# Mutating a nanobody against a DUF1327 domain

A proline sits in one strand of this site, just ahead of a run of hydrophobic residues and beside a helix studded with glutamates. The target is a DUF1327 domain-containing protein from Hyphomicrobiales, possibly just one domain of it, and the binder is a 121-residue nanobody.

Target: MSEIKLTKVEMRPGGQLLYYVRVNTAAGKVELPIAIMEQGSDASNETKVLQSSLAIAEELEGSIRFHLEAKP

Starting nanobody: QVQLQESGGGLVQAGGSLRLSCAASRSTVVIFSANWYRQPPGMQRELVATIDFRGRTDYADSVKGRFTISRDRARNTVYLQMNSLKPEDTGVYYCNADLFDFDTYLLQDYWGQGTQVTVSS

Here is the predicted structure of the unmutated complex.
């Protein structure tokens, strides 16, 4: 019953990992590409991916609000 | 390579003002959130001001009402406006920020090198 799926899709030089975060909602599907630095385990990597996803969601809200407030 | 660079420090008389700036070195990165820290002579580094991912701000009690942190999304720059400066505000000021690189999708925090602020009486 998870609405969030994390998939590791690339291992880059220097310990950088790329994930896709797929979120299924009643309104549709969202897919985010998120890169992190290796944390030492799959579990800690996925925690970091979710934390980064949350930060991006918060910034997205802020950017949209800023754009709405800046309209002429 | 991504770097944060502070600017705007210097020598100022008590009661004066300075505005510090913090900017990223690459156009592919966006500043998502930021903190200003300072390190007074012979003391530990301390948090001065924060601005979070949504633009909410918070301040150390010692600077509240005198300092203002802001983020200019259009210029991708964070500022610290410092008014009514006191000698005890003397120290090295550091920018610490979460940068998102939209070429690589990496979100990570970085530190600047610091800028000296000296307040003379």
């Amino acid at each position: 019953m998870s609405e969030i799926k994390l998939t590791k899709v690339e291992m880059r030089p220097g310990g950088q990992l790329l994930y896709y975060v797929r979120v299924n909602t009643a309104a549709g599907k969202v897919e985010l590409p998120i890169a992190i630095m290796e944390q030492g385990s799959d579990a800690s990597n996925e925690t970091k991916v979710l934390q980064s996803s949350l930060a991006i969601a918060e910034e997205l809200e802020g950017s949209i609000r800023f754009h709405l407030e800046a309209k002429p | 390579q991504v770097q944060l660079q502070e600017s705007g420090g210097g020598l100022v008389q008590a009661g004066g003002s300075l505005r510090l700036s913090c900017a990223a070195s690459r156009s592919t990165v966006v500043i998502f959130s930021a903190n200003w820290y300072r390190q007074p002579p012979g003391m530990q580094r301390e948090l001065v001001a924060t601005i979070d991912f949504r633009g909410r701000t918070d301040y150390a009690d010692s600077v509240k009402g005198r300092f203002t942190i802001s983020r200019d999304r259009a210029r991708n720059t964070v500022y610290l406006q410092m008014n009514s400066l006191k000698p005890e505000d003397t120290g090295v000021y550091y920018c610490n920020a979460d940068l998102f690189d939209f070429d690589t999708y990496l979100l990570q925090d970085y530190w600047g090198q610091g800028t000296q602020v000296t307040v003379s009486s």

All structures and outcomes here come from computational prediction, and real binding may differ. Numbering is sequential along each chain, not by an antibody scheme.

A script picks the mutations and applies them to the template, the best design so far. Mutated residues always belong to the binder, and the residues they touch to the target. Binder positions 29–32 lie in CDR1, 53–54 in CDR2 and 98–108 in CDR3.

## Phe32→Tyr/Phe53→Gln/Phe100→Leu/Tyr105→His

The three phenylalanines rest on the target's helix: Phe32 on Ile56 and Glu59, Phe53 on Ala55, and Phe100 on Ile56. Tyr105 covers Pro33 and Ile34 in the strand and forms a backbone hydrogen bond with Ala35.

So here's the deal: this design is predicted to bind far worse. It has no reliable pose, perhaps because three large rings give way to smaller or more polar groups.

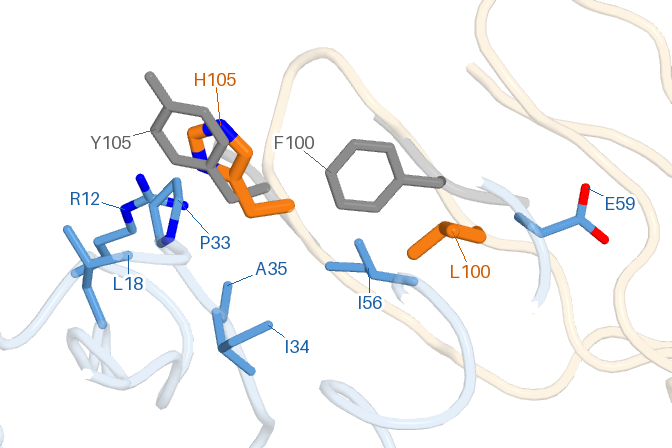
Tyr105→His and Phe100→Leu near target Pro33, Ile34 and Ile56, with old side chains gray, new ones orange and target residues blue. Each close-up shows one of several predicted models, with close polar atoms joined by dashes; a bond that most other predictions lack is treated as absent in the text.

## Phe32→Tyr/Phe53→His/Tyr105→Leu/Gln108→Thr

The same helix and strand contacts are in play at 32, 53 and 105, while Gln108 only grazes target Met37.

These mutations should make binding much weaker, and the model cannot place the binder. Both designs so far add a hydroxyl at 32 and replace Phe53 and Tyr105, so the cause stays open.

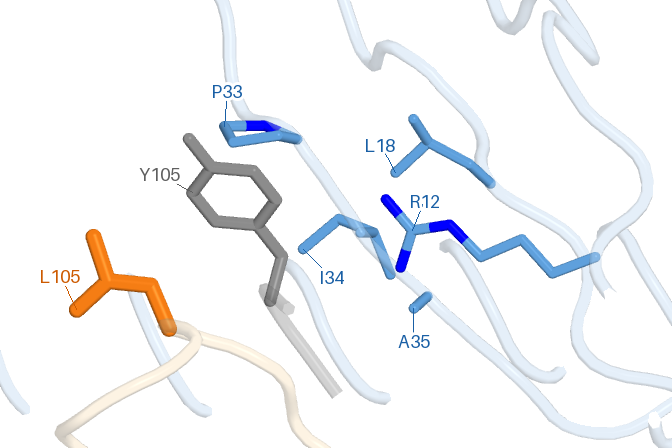
Tyr105→Leu beside target Leu18, Pro33 and Ile34.

## Phe100→Tyr/Tyr105→Phe/Leu107→Val

Within CDR3, Phe100 touches target Ile56, Tyr105 lies along Pro33 to Ala35, and Leu107 meets Ser52.

Think of this trio as a predicted upgrade, and the new template. Tyr100 keeps Ile56 and hydrogen-bonds to Pro33's backbone, while Phe105 adds target Leu18. Val107 keeps Ser52 and joins Phe105 in backbone bonding to Ala35.

The loop probably pairs better with the strand, a shape valine favors, though no mutation is isolated. The gain comes despite binder Arg71 losing its salt bridge to target Glu59.

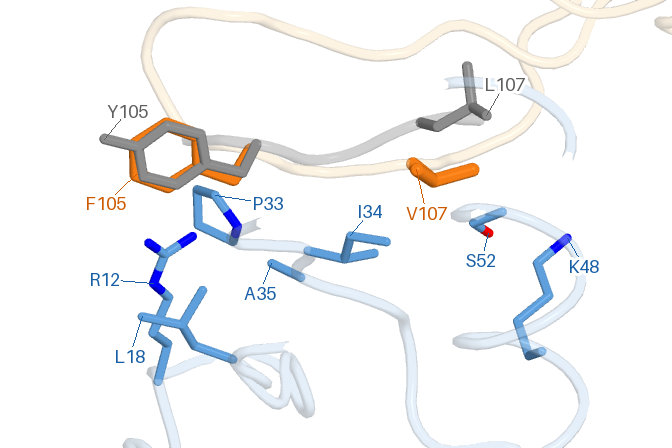
Tyr105→Phe and Leu107→Val among target Leu18, Ala35 and Ser52.

## Phe53→Ile/Tyr100→Thr/Phe105→Pro/Leu106→His

Phe53 now contacts target Leu54, Ala55 and Glu58. Tyr100 links strand and helix, Phe105 bonds to Ala35, and Leu106 lies against Gln16, Ala35 and Ile36.

The predicted change in binding is a large decrease, with no dependable pose. Proline lacks a backbone NH and fits strands poorly, so it may disrupt the pairing.

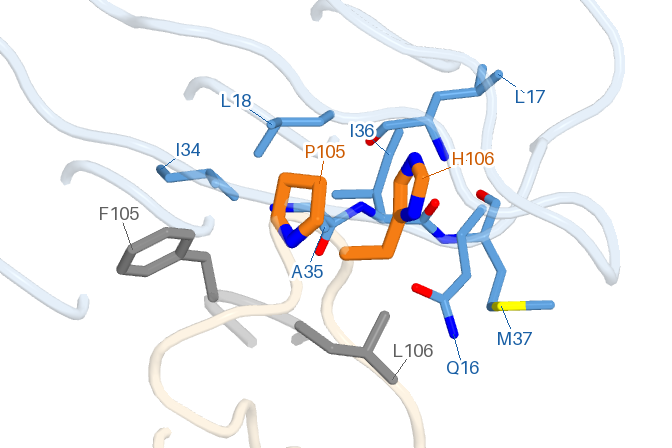
Phe105→Pro and Leu106→His overlaid on the template's pose near target Ile34, Ala35 and Ile36.

## Tyr100→Phe/Phe105→Leu/Leu106→Asp/Val107→Leu

All four original residues engage the target's strand: Tyr100 at Pro33, and the other three around Ala35.

For this design, expected binding is far lower and the pose unresolved. Phe100 and Leu107 both appear in the starting binder, so suspicion falls more on the lost ring at 105 and the charge facing target Ile36.

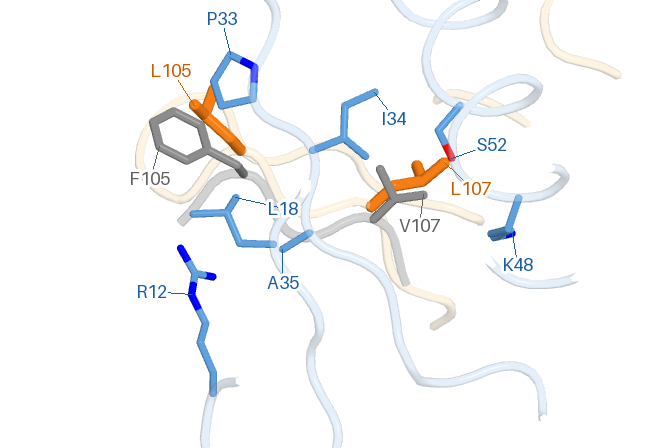
Val107→Leu and Phe105→Leu overlaid on the template's pose near target Leu18, Ala35 and Ser52.

## Arg54→Ser/Asp98→Glu/Tyr100→His/Gln108→Arg

Arg54 and Asp98 form salt bridges with target Glu58 and Lys48, respectively. Tyr100 bonds to Pro33, and Gln108 rests on Met37.

Versus the template, this is probably a much weaker binder, and no clear complex emerges. Serine gives up a favorable charge, and histidine may fall short of tyrosine's reach.

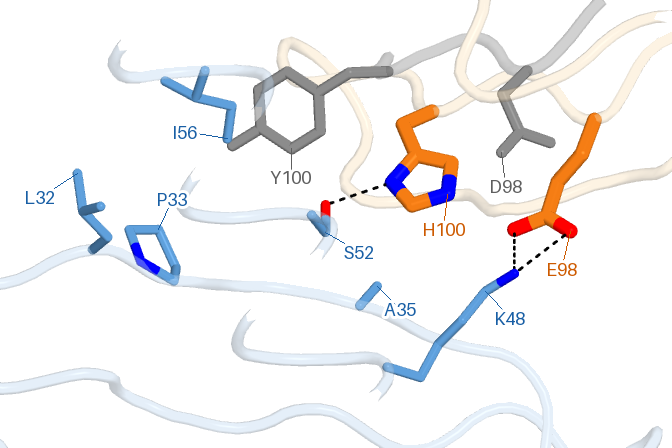
Tyr100→His and Asp98→Glu near target Pro33, Lys48 and Ile56.

## Val30→Ile/Phe32→Leu/Phe53→His/Val107→Leu

Along the target's helix, Val30 touches Glu59, Phe32 covers Ala55 and Ile56, Phe53 meets Leu54, Ala55 and Glu58, and Val107 touches Ser52.

This one is predicted to bind about the same, so the template stays. Ile30 and Leu32 contact Glu59, His53 hydrogen-bonds to Glu58, and Leu107 reaches Ile56 while keeping the Ala35 bond. These gains may offset Phe32's lost packing.

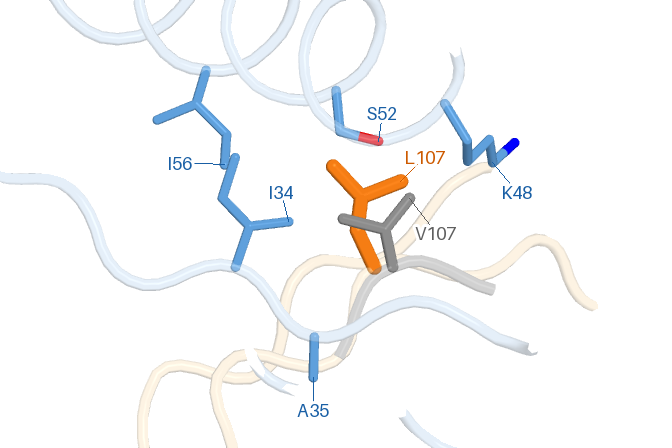
Val107→Leu beside target Ala35, Ser52 and Ile56.

## Arg54→Phe/Tyr100→Leu/Val107→Gln

Arg54 pairs with target Glu58, Tyr100 spans Pro33 and Ile56, and Val107 sits between Ala35 and Ser52.

Adding these should weaken binding sharply. The model finds no convincing pose, plausibly because a salt bridge and tyrosine's hydroxyl go while a polar group enters a packed spot.

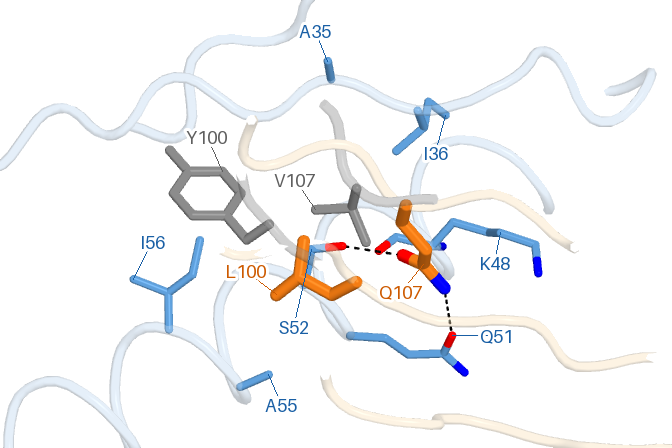
Val107→Gln and Tyr100→Leu near target Ala35, Ser52 and Ile56.

## Phe32→Leu/Phe53→His/Leu106→Phe

Phe32 and Phe53 flank target Ala55, while Leu106 lies over Gln16, Ala35 and Ile36.

Count this as a modelled upgrade, with all three mutations carried forward. Leu32 contacts Ala55, Ile56 and Glu59, His53 bonds to Glu58, and Phe106 extends to Met37. The first two also appear in the neutral design, which points to the larger ring at 106, though that design has other differences.

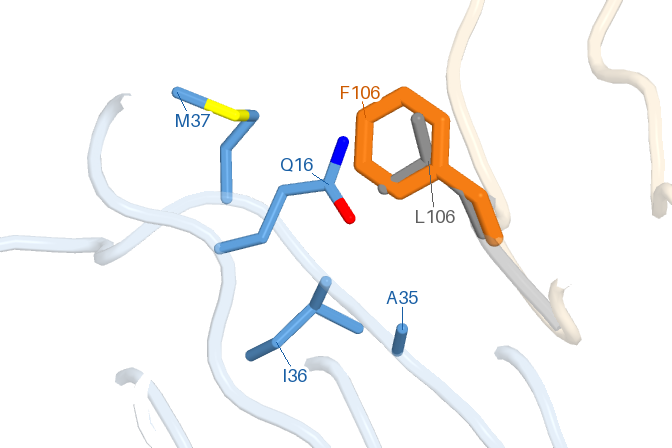
Leu106→Phe against target Gln16, Ala35, Ile36 and Met37.

## Val29→Thr/Val30→Ile/His53→Glu/Asp98→Glu

In this template, Val29 and Asp98 have no lasting target contact. Val30 touches Glu59, and His53 bonds to Glu58.

Predicted binding increases, and this becomes the template. Glu98 forms a salt bridge with target Lys48, probably helped by its extra length. Ile30 keeps Glu59, and Thr29 stays clear. Glu53 lies against Ala55, Glu58 and Glu59, close to like charge, so its contacts don't readily explain a gain.

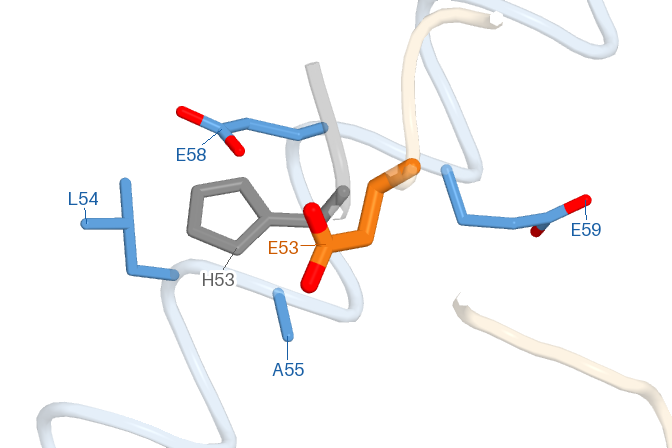
His53→Glu beside target Ala55, Glu58 and Glu59.

## Leu32→Ile/Tyr100→Glu/Phe105→Ser

Leu32 and Tyr100 share target Ile56, and Phe105 covers Leu18, Pro33 and Ile34.

For this trio, computed binding is much lower, with no settled pose. A charge and a small polar group are probably poor substitutes for rings on this hydrophobic surface.

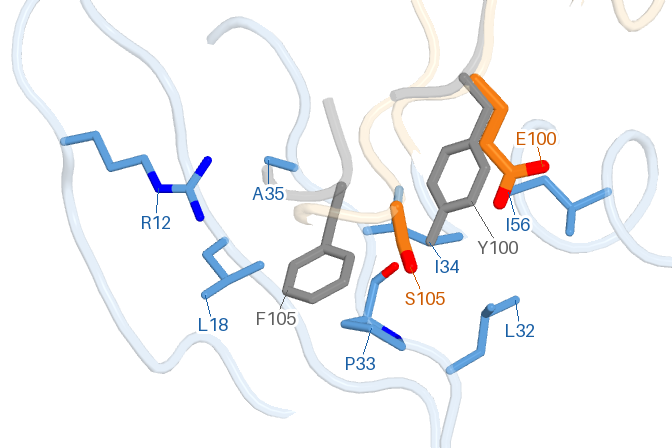
Phe105→Ser and Tyr100→Glu overlaid on the template's pose near target Leu18, Pro33 and Ile56.

## Ile30→Val/Thr104→Phe/Phe106→Asp/Val107→Ile

Ile30 touches target Glu59, and Thr104 makes a backbone hydrogen bond to Arg12. Phe106 reaches from Ala35 to Met37, and Val107 bonds to Ala35.

Against the template, this is likely a far weaker binder, and its placement is uncertain. Aspartate on a greasy patch is again a suspect, though the bulk at 104 could also matter.

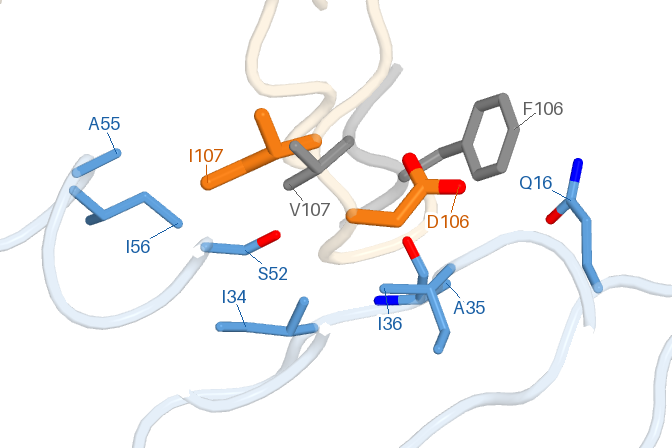
Val107→Ile and Phe106→Asp overlaid on the template's pose near target Gln16, Ala35 and Ile36.

## Glu53→His/Phe106→Leu/Val107→Ile/Gln108→Gly

Glu53 sits by target Glu58, Phe106 covers Met37, Val107 meets Ala35 and Ser52, and Gln108 brushes Met37.

Here the prediction is worse binding, though the pose holds. His53 regains its hydrogen bond and Ile107 keeps valine's contacts. Neither Leu106 nor Gly108 reaches Met37, which may account for the drop.

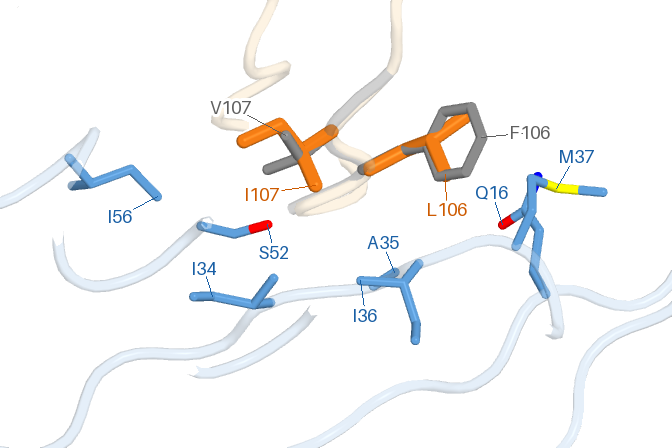
Phe106→Leu and Val107→Ile near target Ile36, Met37 and Ser52.

## Leu32→Thr/Tyr100→Val/Phe105→Leu

Leu32 contacts target Ile56 and Glu59, while Tyr100 and Phe105 both engage Pro33.

These mutations should loosen binding greatly, and no trustworthy pose appears. Valine and leucine remain hydrophobic, which suggests that size and shape matter too.

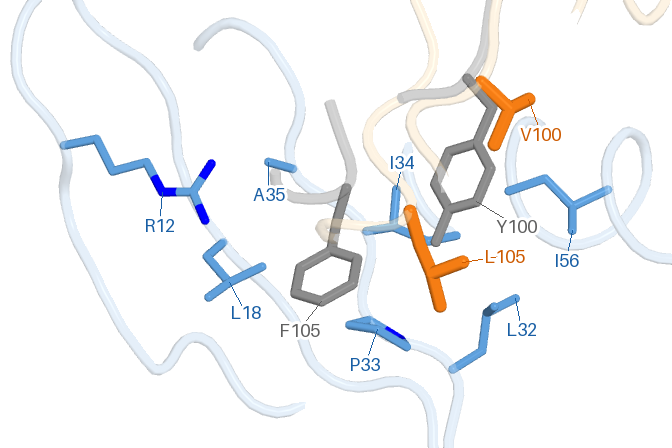
Phe105→Leu and Tyr100→Val overlaid on the template's pose near target Leu18, Pro33 and Ile56.

## Glu53→Asp/Tyr100→Met/Phe105→Ser

Glu53 rests on the target's helix around Glu58, Tyr100 bonds to Pro33, and Phe105 reaches Leu18.

Think of this as a steep predicted downgrade, with the binder's position unclear. Methionine cannot donate tyrosine's hydrogen bond, and serine likely leaves Leu18 uncovered.

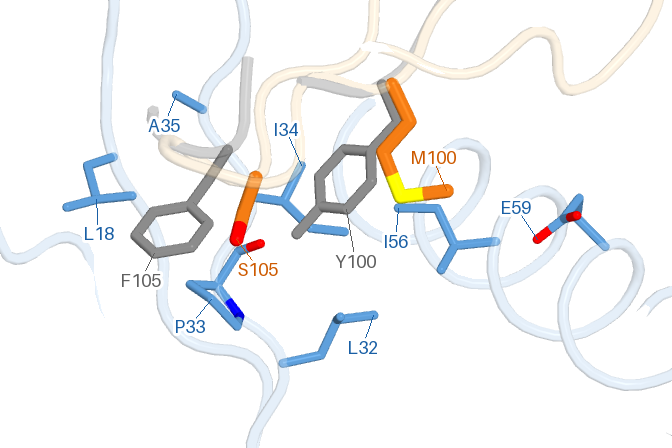
Phe105→Ser and Tyr100→Met overlaid on the template's pose near target Leu18, Pro33 and Ile56.

## Ile30→Thr/Ile31→Val/Tyr100→Thr/Phe105→Val

Ile30 leans on target Glu59, which Ile31 only skims. Tyr100 and Phe105 flank Pro33.

Expected binding falls a long way, and the complex is poorly defined. Threonine and valine suit strands, but probably cannot fill the space the rings leave.

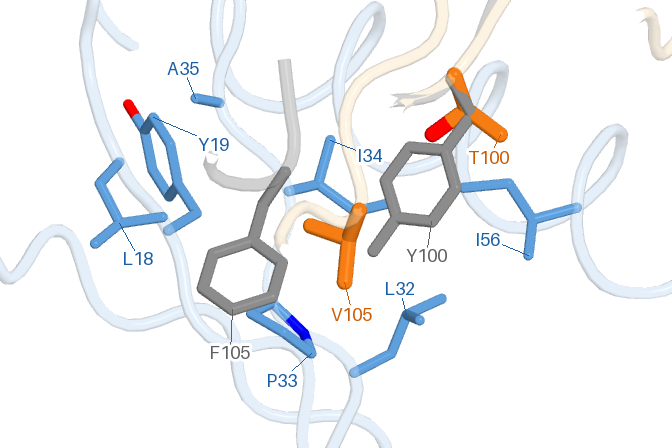
Phe105→Val and Tyr100→Thr overlaid on the template's pose near target Leu18, Pro33 and Ile56.

## Arg54→Ile/Tyr100→Gln/Phe105→Leu/Phe106→Asn

Arg54 touches target Glu58 and now forms its salt bridge with Glu61. Tyr100, Phe105 and Phe106 line the strand from Pro33 to Met37.

For this design, predicted binding is far lower, and the binder shifts. Ile54 lands on target Gln51, and Gln100 bonds to Ala35's backbone. Leu105 keeps Pro33 but trades Ala35 for Arg12, while Asn106 makes only glancing contact. The rings and salt bridge may be what hold the binder in register.

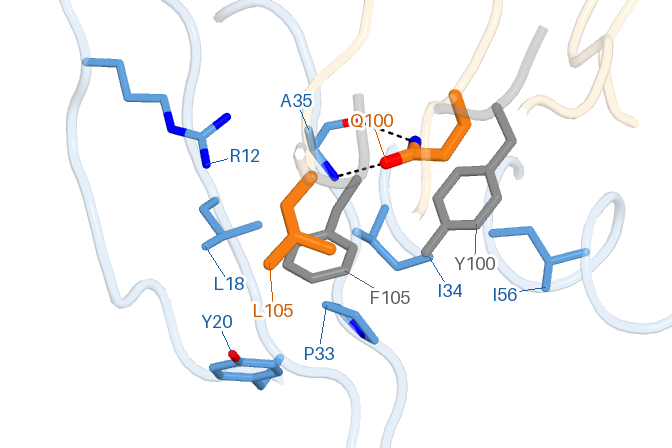
Phe105→Leu and Tyr100→Gln near target Arg12, Pro33 and Ala35.

## What this target wants

The best design is the template left by Val29→Thr/Val30→Ile/His53→Glu/Asp98→Glu. It also carries Phe32→Leu, Tyr100, Phe105, Phe106 and Val107 from earlier designs. It is predicted to bind far better than the start, with moderate confidence in the interface.

Final nanobody: QVQLQESGGGLVQAGGSLRLSCAASRSTTIILSANWYRQPPGMQRELVATIDERGRTDYADSVKGRFTISRDRARNTVYLQMNSLKPEDTGVYYCNAELYDFDTFFVQDYWGQGTQVTVSS

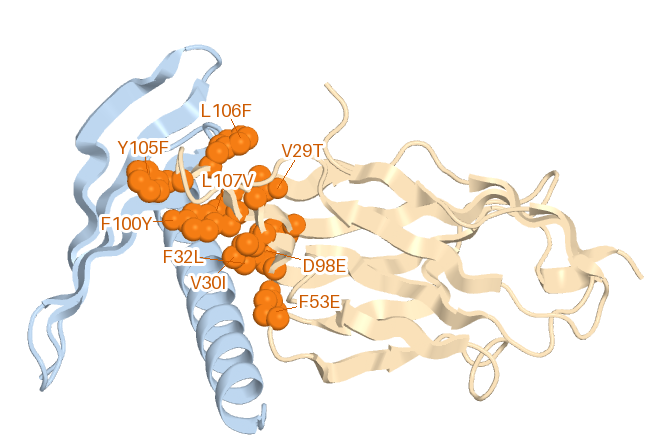
The final complex, with the target pale blue, the binder pale orange and side chains that differ from the start as orange spheres.

Since mutations always come in groups, the preferences at each position are inferences. The predictions favor a CDR3 that pairs with the target's backbone at Ala35 through binder positions 105 and 107. They favor Tyr100 spanning Pro33 and Ile56, Phe105 over Leu18, Pro33 and Ile34, and Phe106 reaching Met37. Position 107 suits valine and appears to tolerate leucine.

On the helix, they favor hydrophobic side chains at binder positions 30 and 32, with complementary charges nearby: binder Glu98 for target Lys48, Arg54 for Glu61 and framework Arg73 for Glu59. Position 53 is more permissive, with phenylalanine, histidine and glutamate each appearing in a template.

The predictions disfavor anything but tyrosine or phenylalanine among the residues tried at 100 and 105, polar or charged side chains at 106, and the loss of Arg54.